# Designing a minibinder for an archaeal inosine/xanthosine triphosphatase

The target is a probable inosine/xanthosine triphosphatase from Archaea.

Target sequence: MRVAVGSTNPTKVKAVEEIMREFYGDVEVIAVEVDSEVGDQPIGLEKTIEGAINRAKKALKKGNADLGVGIEAGLYKVPYSITGYMDIQFCAIVDREGKITLGHGPGFEYPPYAVERVLREGVEVALPMSELSGDRELKKTIGAIGFLTRGKLLRKELNKLAVLMAMIPRINEELYFGR

Starting binder sequence: QFNLTESEAETLLAAAQRRARELIAEAMESEEPGSMTEEQEREWFFLMRLIGELVEYLYEMRKSQ

Predicted starting complex, target first:
């Protein structure tokens, strides 16, 4: 079985690899660079989900794979939050039959400094988070989540949760697709 | 609140950030990954205040240039 990930970010690729090996055993996982078509900092659930689906579909085709996987991070409005926004990691999985399954990891808030920089300047949230952490490669290492949780939850594990959630229908096919 | 040159603020910020990353690495190596001692938590809270203030200070200084 070949699984293509629509990103070269190691935290996304490794997360997919670990989850897919748990359910499918010996699997070839390949990274494919793709354009999400929603920009570098999606704002809104619809754009974030669209980006994940676009990555998954493009990875499936470019990788000539059995499954395509896309993971997209975005900000979405949350009433009563400190900043009005939360981060969310969406995962989309697409197969050769064109079936799409979705899942997401836990949401969290960024510091106000970071959200304000995104909203005012249109920068990717990773930029102000790198300014706070002093790690220019933060999104490829522990991630903002790893910095903010003081190491309790890292970006790879956050992405693994999103992938696992998107796998739920595929490991319970009779309940979700059966008849 | 600060009266620092850009270079002085950058030096302090880099040192604070380095120490914060060291604290995370120490916490990740503990028996319960991500757990900090009470002393490490006090240091963490101080570093987060210092980092936040220095990042804002540098941002405002550079914006006025």
């Amino acid at each position: 079985m070949r699984v293509a990930v629509g990103s070269t970010n190691p935290t996304k690729v490794k997360a997919v690899e670990e989850i897919m090996r748990e359910f499918y055993g010996d699997v070839e996982v390949i990274a494919v660079e793709v354009d999400s078509e929603v920009g570098d900092q999606p704002i809104g659930l619809e754009k974030t989900i669209e980006g994940a689906i676009n990555r998954a579909k493009k990875a499936l085709k470019k990788g000539n794979a059995d499954l395509g996987v896309g993971i997209e991070a975005g900000l979405y409005k949350v009433p009563y939050s400190i900043t009005g926004y939360m981060d969310i990691q969406f995962c989309a999985i697409v197969d050769r039959e064109g079936k799409i399954t979705l899942g997401h990891g836990p949401g969290f808030e960024y510091p106000p400094y970071a959200v304000e920089r995104v909203l005012r300047e249109g920068v990717e949230v990773a930029l102000p988070m790198s300014e706070l952490s002093g790690d220019r490669e933060l999104k490829k290492t522990i991630g903002a989540i790893g910095f903010l949780t003081r190491g309790k939850l890292l970006r790879k594990e956050l992405n693994k949760l999103a992938v696992l959630m998107a796998m739920i229908p595929r490991i319970n096919e009779e309940l979700y697709f059966g008849r | 609140q600060f009266n620092l040159t850009e270079s002085e603020a950058e030096t302090l910020l880099a040192a604070a950030q380095r120490r914060a990353r060291e604290l995370i690495a120490e916490a990740m190596e503990s028996e319960e990954p991500g757990s900090m001692t009470e002393e490490q938590e006090r240091e963490w809270f101080f570093l987060m205040r210092l980092i936040g203030e220095l990042v804002e200070y540098l941002y405002e200084m550079r914006k006025s240039q």

All structures and effects on binding described here were computed, not measured.

## The two helices

The first mutant changed the binder's Gln17 to Asp, Arg21 to Glu and Tyr59 to Lys, and predicted binding was far weaker. On helix 1, Gln17 had hydrogen-bonded to the target backbone at Glu131, and Arg21 at Ser133 and Gly134. On helix 2, Tyr59 had reached target Arg117 and Glu121. The mutant had no reliable placement. Carboxylates cannot donate hydrogen bonds to backbone carbonyls, which may have contributed.

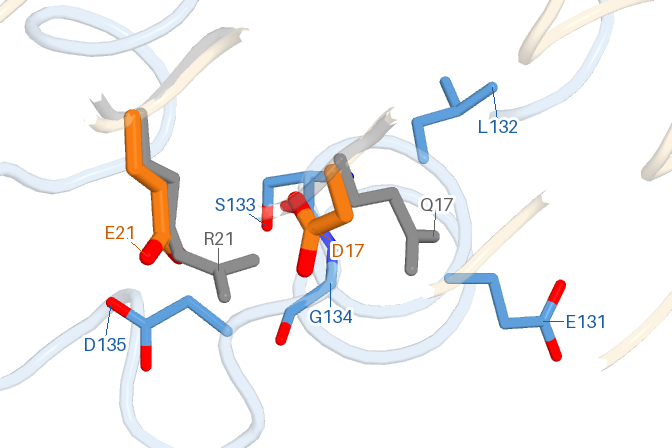
Gln17 to Asp and Arg21 to Glu, overlaid on the earlier pose near target Glu131 to Asp135, with old side chains gray, new ones orange and target residues blue. These views use one predicted model apiece and draw its polar contacts as dashes; a bond that most other predictions lack is treated as absent in the text.

Tyr59 to Asn, alone, was predicted to be deleterious. The tyrosine had rested against target Arg117 and hydrogen-bonded to Glu121, whereas the shorter asparagine bonded to target Tyr113 instead. Binder Val55 also lost target Glu131 and Leu132, and binder Glu56 lost Tyr113, suggesting that the ring helped seat this end of helix 2.

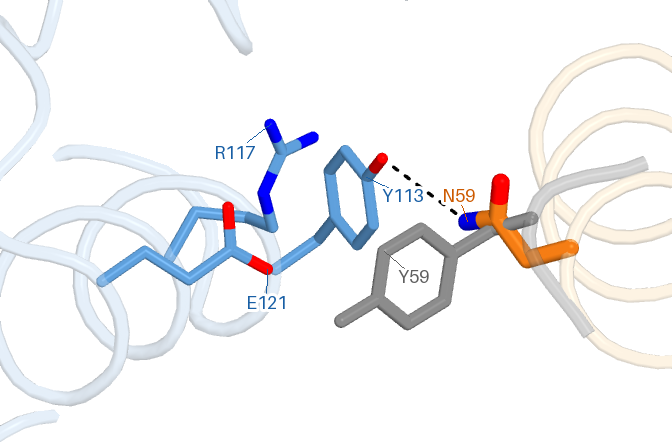
Tyr59 to Asn, with target Tyr113, Arg117 and Glu121.

Phe45 to Leu left predicted affinity essentially unchanged. The phenylalanine had only grazed target Arg150 and the leucine made no lasting contact, so there was apparently little to lose. The starting sequence remained the working design.

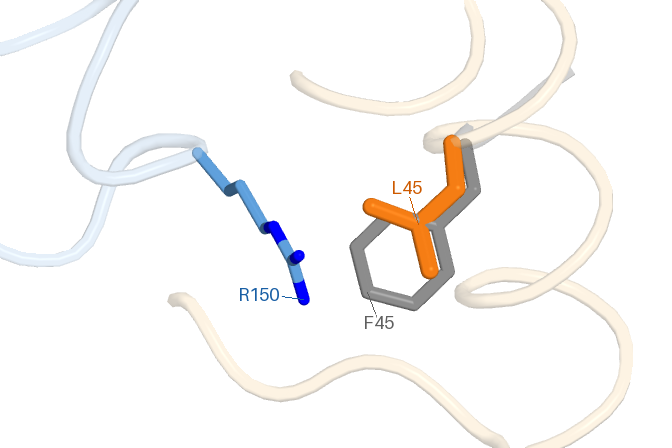
Phe45 to Leu, beside target Arg150.

With Ile24 to Thr, Trp44 to Lys and Glu56 to Gln, predicted affinity fell steeply. Ile24 and Trp44 had both lain against target Phe147 and Arg150, Ile24 also reaching Ile142, while Glu56 had touched target Tyr113. No dependable pose emerged. Threonine offers less nonpolar surface and lysine could repel Arg150, but neither effect was isolated.

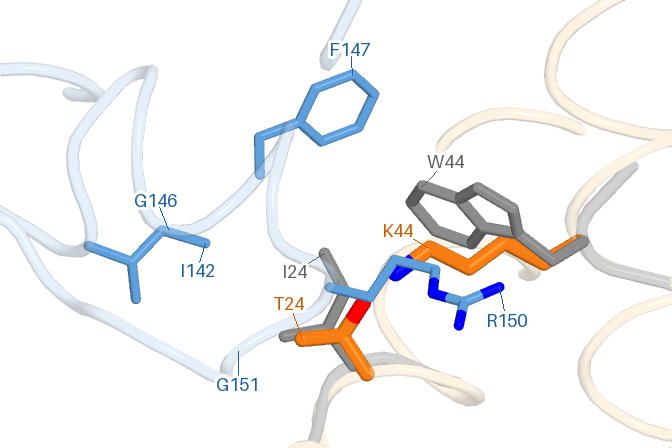
Ile24 to Thr and Trp44 to Lys, overlaid on the earlier pose near target Ile142, Phe147 and Arg150.

Met36 to Ile, Glu56 to Asp and Tyr59 to Asn were together expected to hurt. Ile36 kept the methionine's contact with target Arg150, but Asp56 no longer reached target Tyr113. Asn59 again bonded to Tyr113, and binder Val55 again lost target Glu131 and Leu132. This so resembled Tyr59 to Asn alone that the missing ring could account for it.

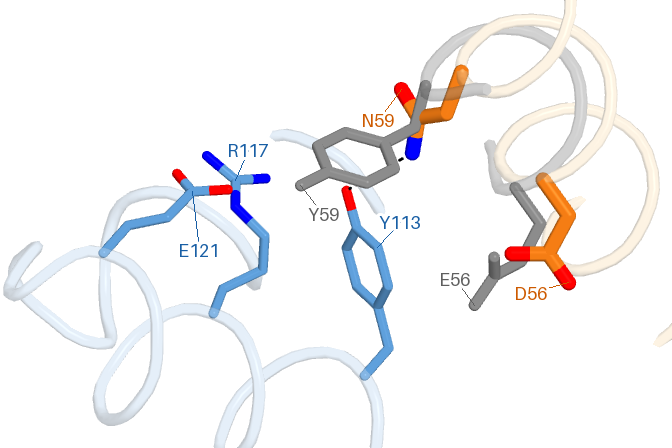
Tyr59 to Asn and Glu56 to Asp, with target Tyr113, Arg117 and Glu121.

## Around target Glu131 and Leu132

Gln17 to Glu, Val55 to Gly and Glu56 to Gln made predicted binding much weaker, and the binder could not be placed with confidence. Val55 had nestled among target Tyr113, Glu131 and Leu132. Glycine removes that side chain and tends to destabilize helices, while glutamate lacks the hydrogen-bond donor of Gln17. Either could have mattered.

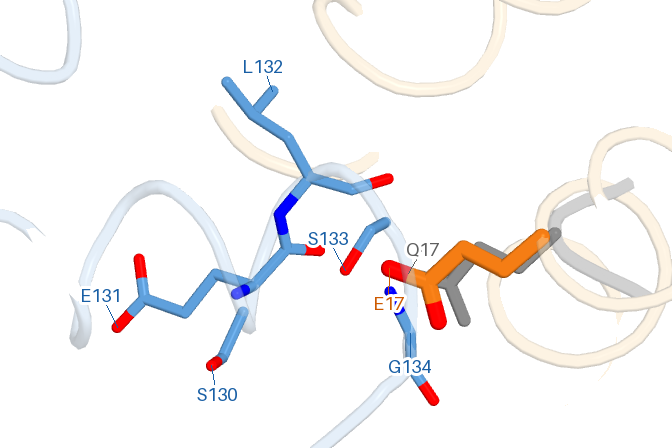
Gln17 to Glu, overlaid on the earlier pose along target Ser130 to Gly134.

A mutant combining Gln17 to Ile, Ile51 to Gln and Glu56 to Pro was predicted to be strongly deleterious. Its pose was uncertain, and each edit carried a plausible cost. Isoleucine could not reproduce Gln17's bond to the target backbone, glutamine replaced a hydrophobic partner of target Leu132, and proline may have distorted helix 2.

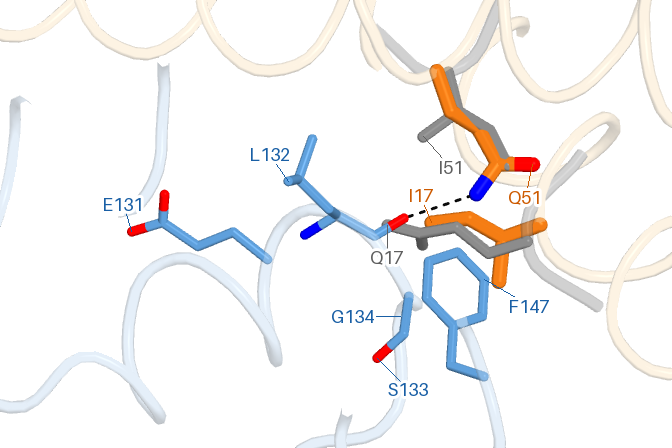
Gln17 to Ile and Ile51 to Gln, with target Glu131 to Gly134 and Phe147.

## Target Arg150 and the flanking helices

Glu38 to Pro, Glu41 to Asp and Ser64 to Ala were jointly predicted to be neutral. Positions 38 and 64 had no persistent target contact before or after. Asp41 kept the glutamate's salt bridge to target Arg150 but not its packing, and binder Tyr59 picked up target Tyr113. The edits were not retained.

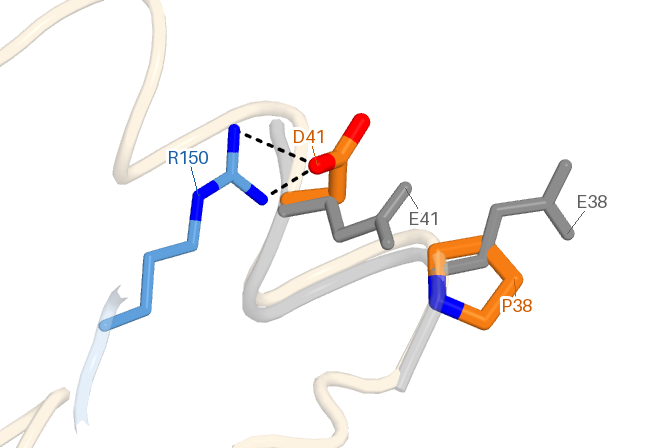
Glu41 to Asp and Glu38 to Pro, with target Arg150.

Glu41 to Asp by itself also left predicted binding about the same, and the working design stood. The shorter acid still paired with target Arg150, so charge seemed more important here than length.

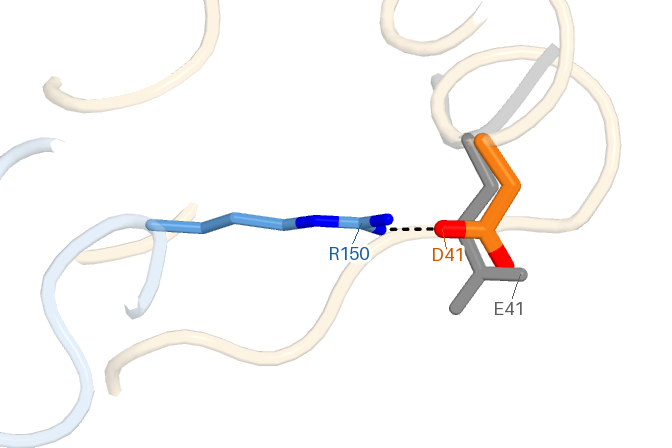
Glu41 to Asp, facing target Arg150.

After Arg21 to Tyr, Glu41 to Lys and Val55 to Phe, predicted affinity dropped sharply. No trustworthy pose remained to show why. Lys41 reversed the charge facing target Arg150, Phe55 may have crowded the valine's niche, and Tyr21 may have been unable to reproduce the arginine's bonds to the target backbone.

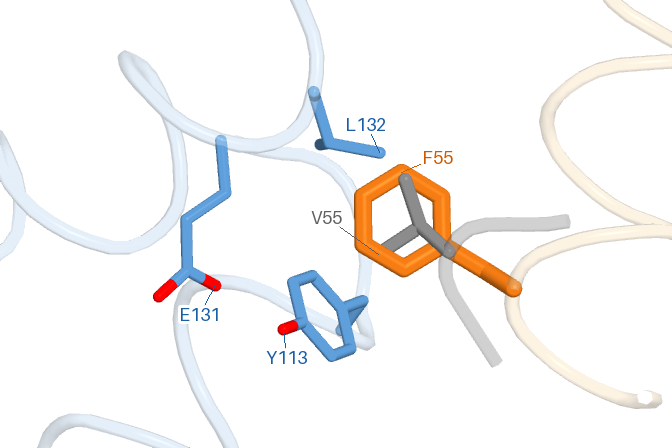
Val55 to Phe, with target Tyr113, Glu131 and Leu132.

Arg21 to Asn, Ile24 to Met and Val55 to Trp were expected to hurt badly. Again the complex was poorly defined. As with phenylalanine, a bulky ring at 55 may not have fitted beside target Tyr113 and Leu132, though the helix 1 edits could not be judged separately.

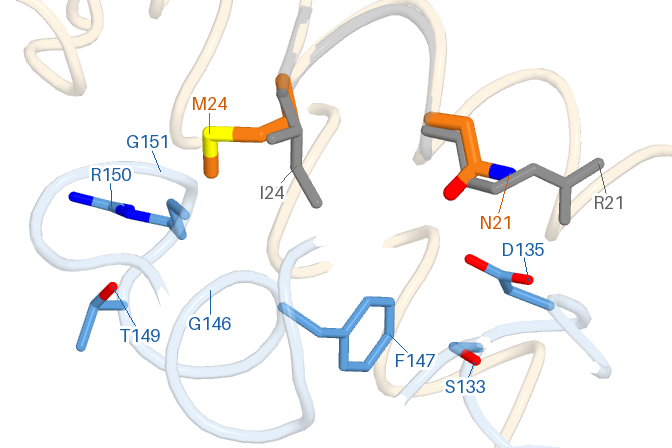
Ile24 to Met and Arg21 to Asn, overlaid on the earlier pose near target Ser133, Phe147 and Arg150.

## The connecting loop

Pro33 to Arg made predicted binding stronger. In the loop between the binder's helices, the proline had merely brushed target Lys152. Arginine hydrogen-bonded to the target backbone at Gly151 and Lys152, lay along Leu154 and formed a salt bridge with Glu157. Its long stem and charged, donor-rich tip appeared well matched to this mixed surface. Farther away, binder Tyr59 gained target Tyr113, and binder Lys63 came near the like-charged target Arg120. This mutant became the working design.

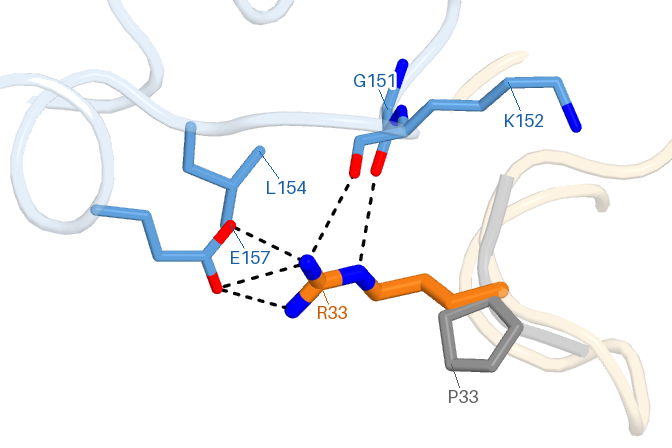
Pro33 to Arg, with target Gly151, Lys152, Leu154 and Glu157.

Predicted affinity fell with Arg33 to Pro, Glu41 to Asp and Phe45 to Arg. Restoring proline erased the arginine's hydrogen bonds, packing and salt bridge. Asp41 stayed paired with target Arg150, but Arg45 brought a positive charge close to it, a possible further cost.

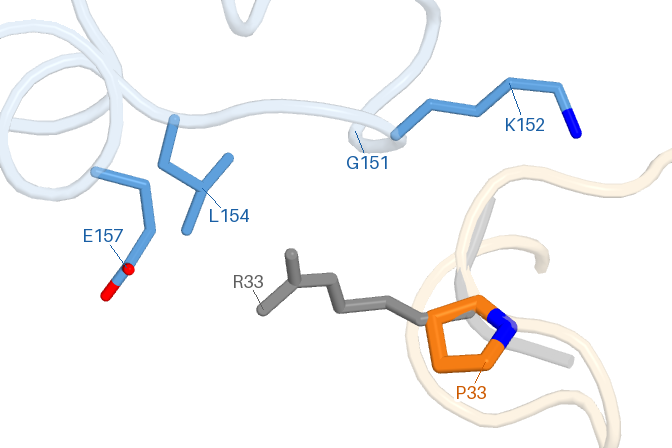
Arg33 to Pro, with target Gly151, Lys152, Leu154 and Glu157.

Glu29 to Ala, Arg33 to Pro and Glu41 to Asp were likewise predicted to be deleterious. Position 29 had no regular target contact in either form, and Asp41 kept its salt bridge. Binder Lys63 no longer sat near target Arg120, but any relief seemed outweighed by the loss of Arg33's contacts.

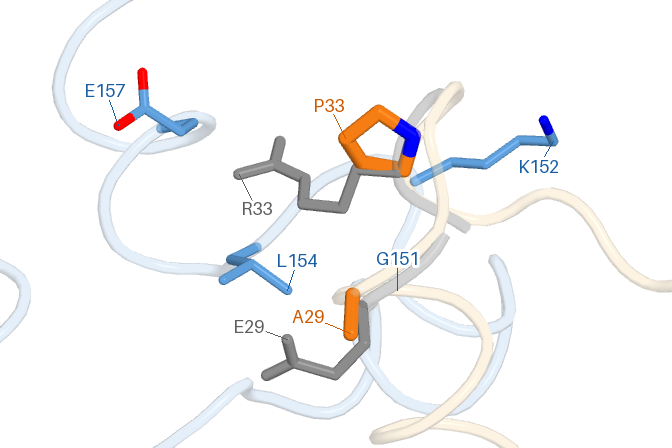
Arg33 to Pro and Glu29 to Ala, with target Gly151, Lys152, Leu154 and Glu157.

## Target Ser133 and Phe147

Leu12 to Val, Arg21 to Asn and Glu41 to Asp were together predicted to be beneficial. Position 12 stayed off the interface, and Asp41 still paired with target Arg150. Asn21 kept the backbone hydrogen bond to target Ser133 and lost the one to Gly134, while binder Gln17 gained one to the backbone of target Leu132. The smaller residue may have let helix 1 settle differently, although no mutant tested it alone. All three edits entered the working design.

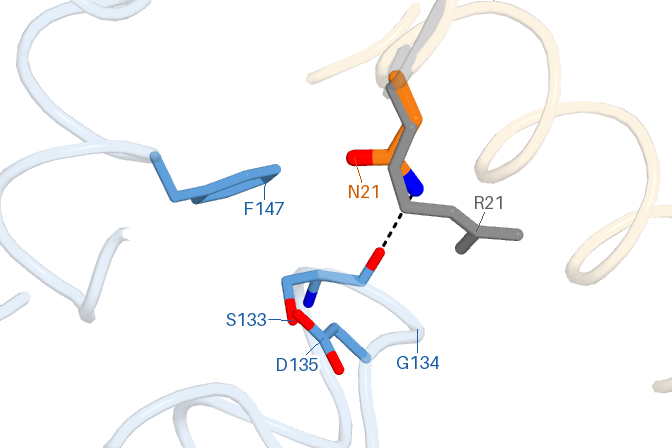
Arg21 to Asn, with target Ser133, Gly134, Asp135 and Phe147.

With Glu26 to Leu, Glu31 to Pro and Trp44 to Gln, predicted affinity rose. Positions 26 and 31 made no sustained target contact before or after. Gln44 remained against target Arg150 but gave up the tryptophan's contact with Phe147, and binder Met28 gained target Ile142. These contacts did not clearly explain the gain, though the large ring was evidently dispensable here. The three edits were carried forward.

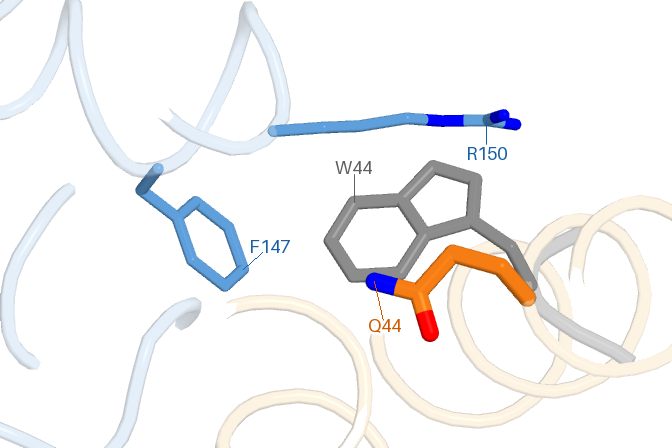
Trp44 to Gln, with target Phe147 and Arg150.

Ile24 to Thr, Phe45 to Tyr and Ile51 to Thr were expected to hurt severely. Ile24 had covered target Phe147 and Arg150, and Ile51 had met target Leu132, whereas Phe45 was peripheral. The model found no convincing pose, plausibly because both isoleucines had become smaller and more polar.

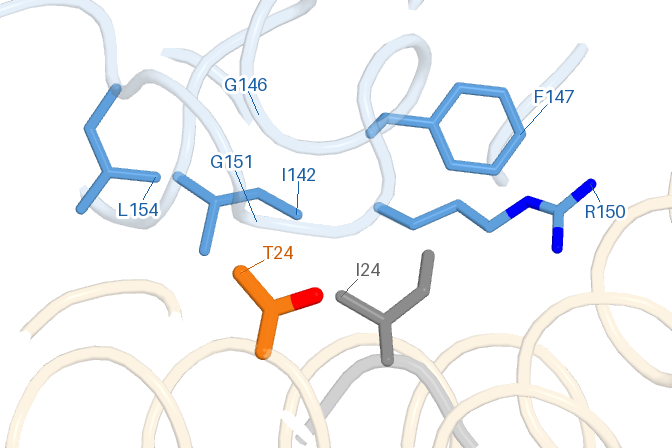
Ile24 to Thr, with target Ile142, Phe147, Arg150 and Leu154.

Ile51 to Glu alone made predicted binding far weaker. It replaced a hydrophobic partner of target Leu132 with a charge, and no credible pose survived. Burying a carboxylate is costly, and the earlier results with glutamine and threonine were also consistent with a need for a nonpolar residue here.

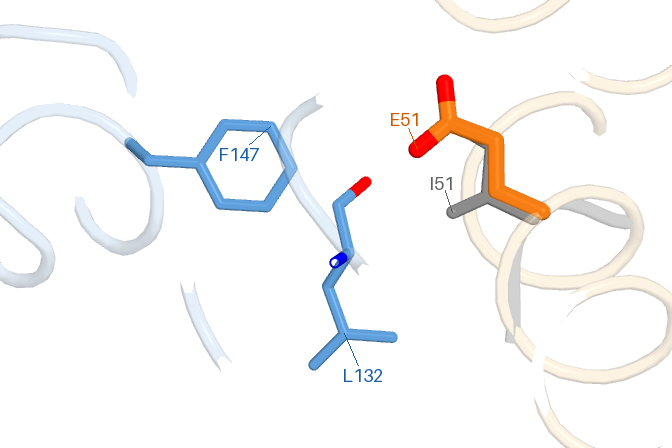
Ile51 to Glu, overlaid on the earlier pose beside target Leu132 and Phe147.

## What the target wants

The best design carried Leu12 to Val, Arg21 to Asn, Glu26 to Leu, Glu31 to Pro, Pro33 to Arg, Glu41 to Asp and Trp44 to Gln. Its interface was confidently modelled, and its predicted binding was far stronger than at the start.

Final binder sequence: QFNLTESEAETVLAAAQRRANELIALAMESPERGSMTEEQDREQFFLMRLIGELVEYLYEMRKSQ

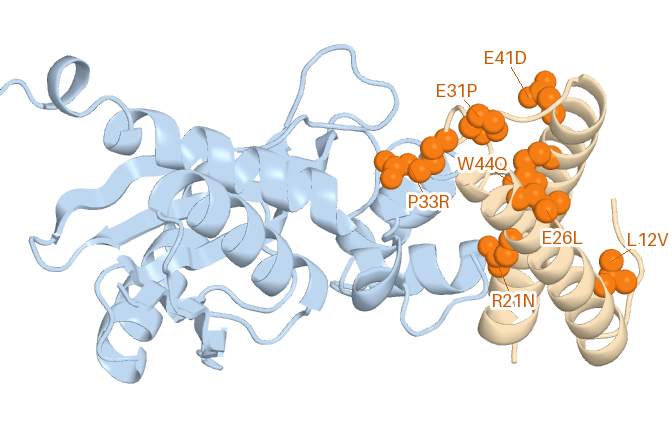
The final complex, with the target pale blue, the binder pale orange and side chains differing from the start as orange spheres.

The predictions favored a nonpolar center, with binder Ile51 and Val55 against target Leu132, Ile24 and Met48 against target Phe147, and Met28 against target Ile142 and Leu154. Around it, they favored hydrogen-bonding side chains at binder 17 and 21 facing the target backbone from Glu131 to Ser133, Arg33 reaching target Glu157, either acid at 41 paired with target Arg150, and Tyr59 spanning target Tyr113, Arg117 and Glu121.

Single edits argued against a negative charge at binder 51 and against shrinking Tyr59 to asparagine, and favored arginine over proline at 33. Combined edits suggested, less firmly, avoiding glycine or large rings at 55, threonine at 24, acids at 17, proline at 56 and positive charges near target Arg150.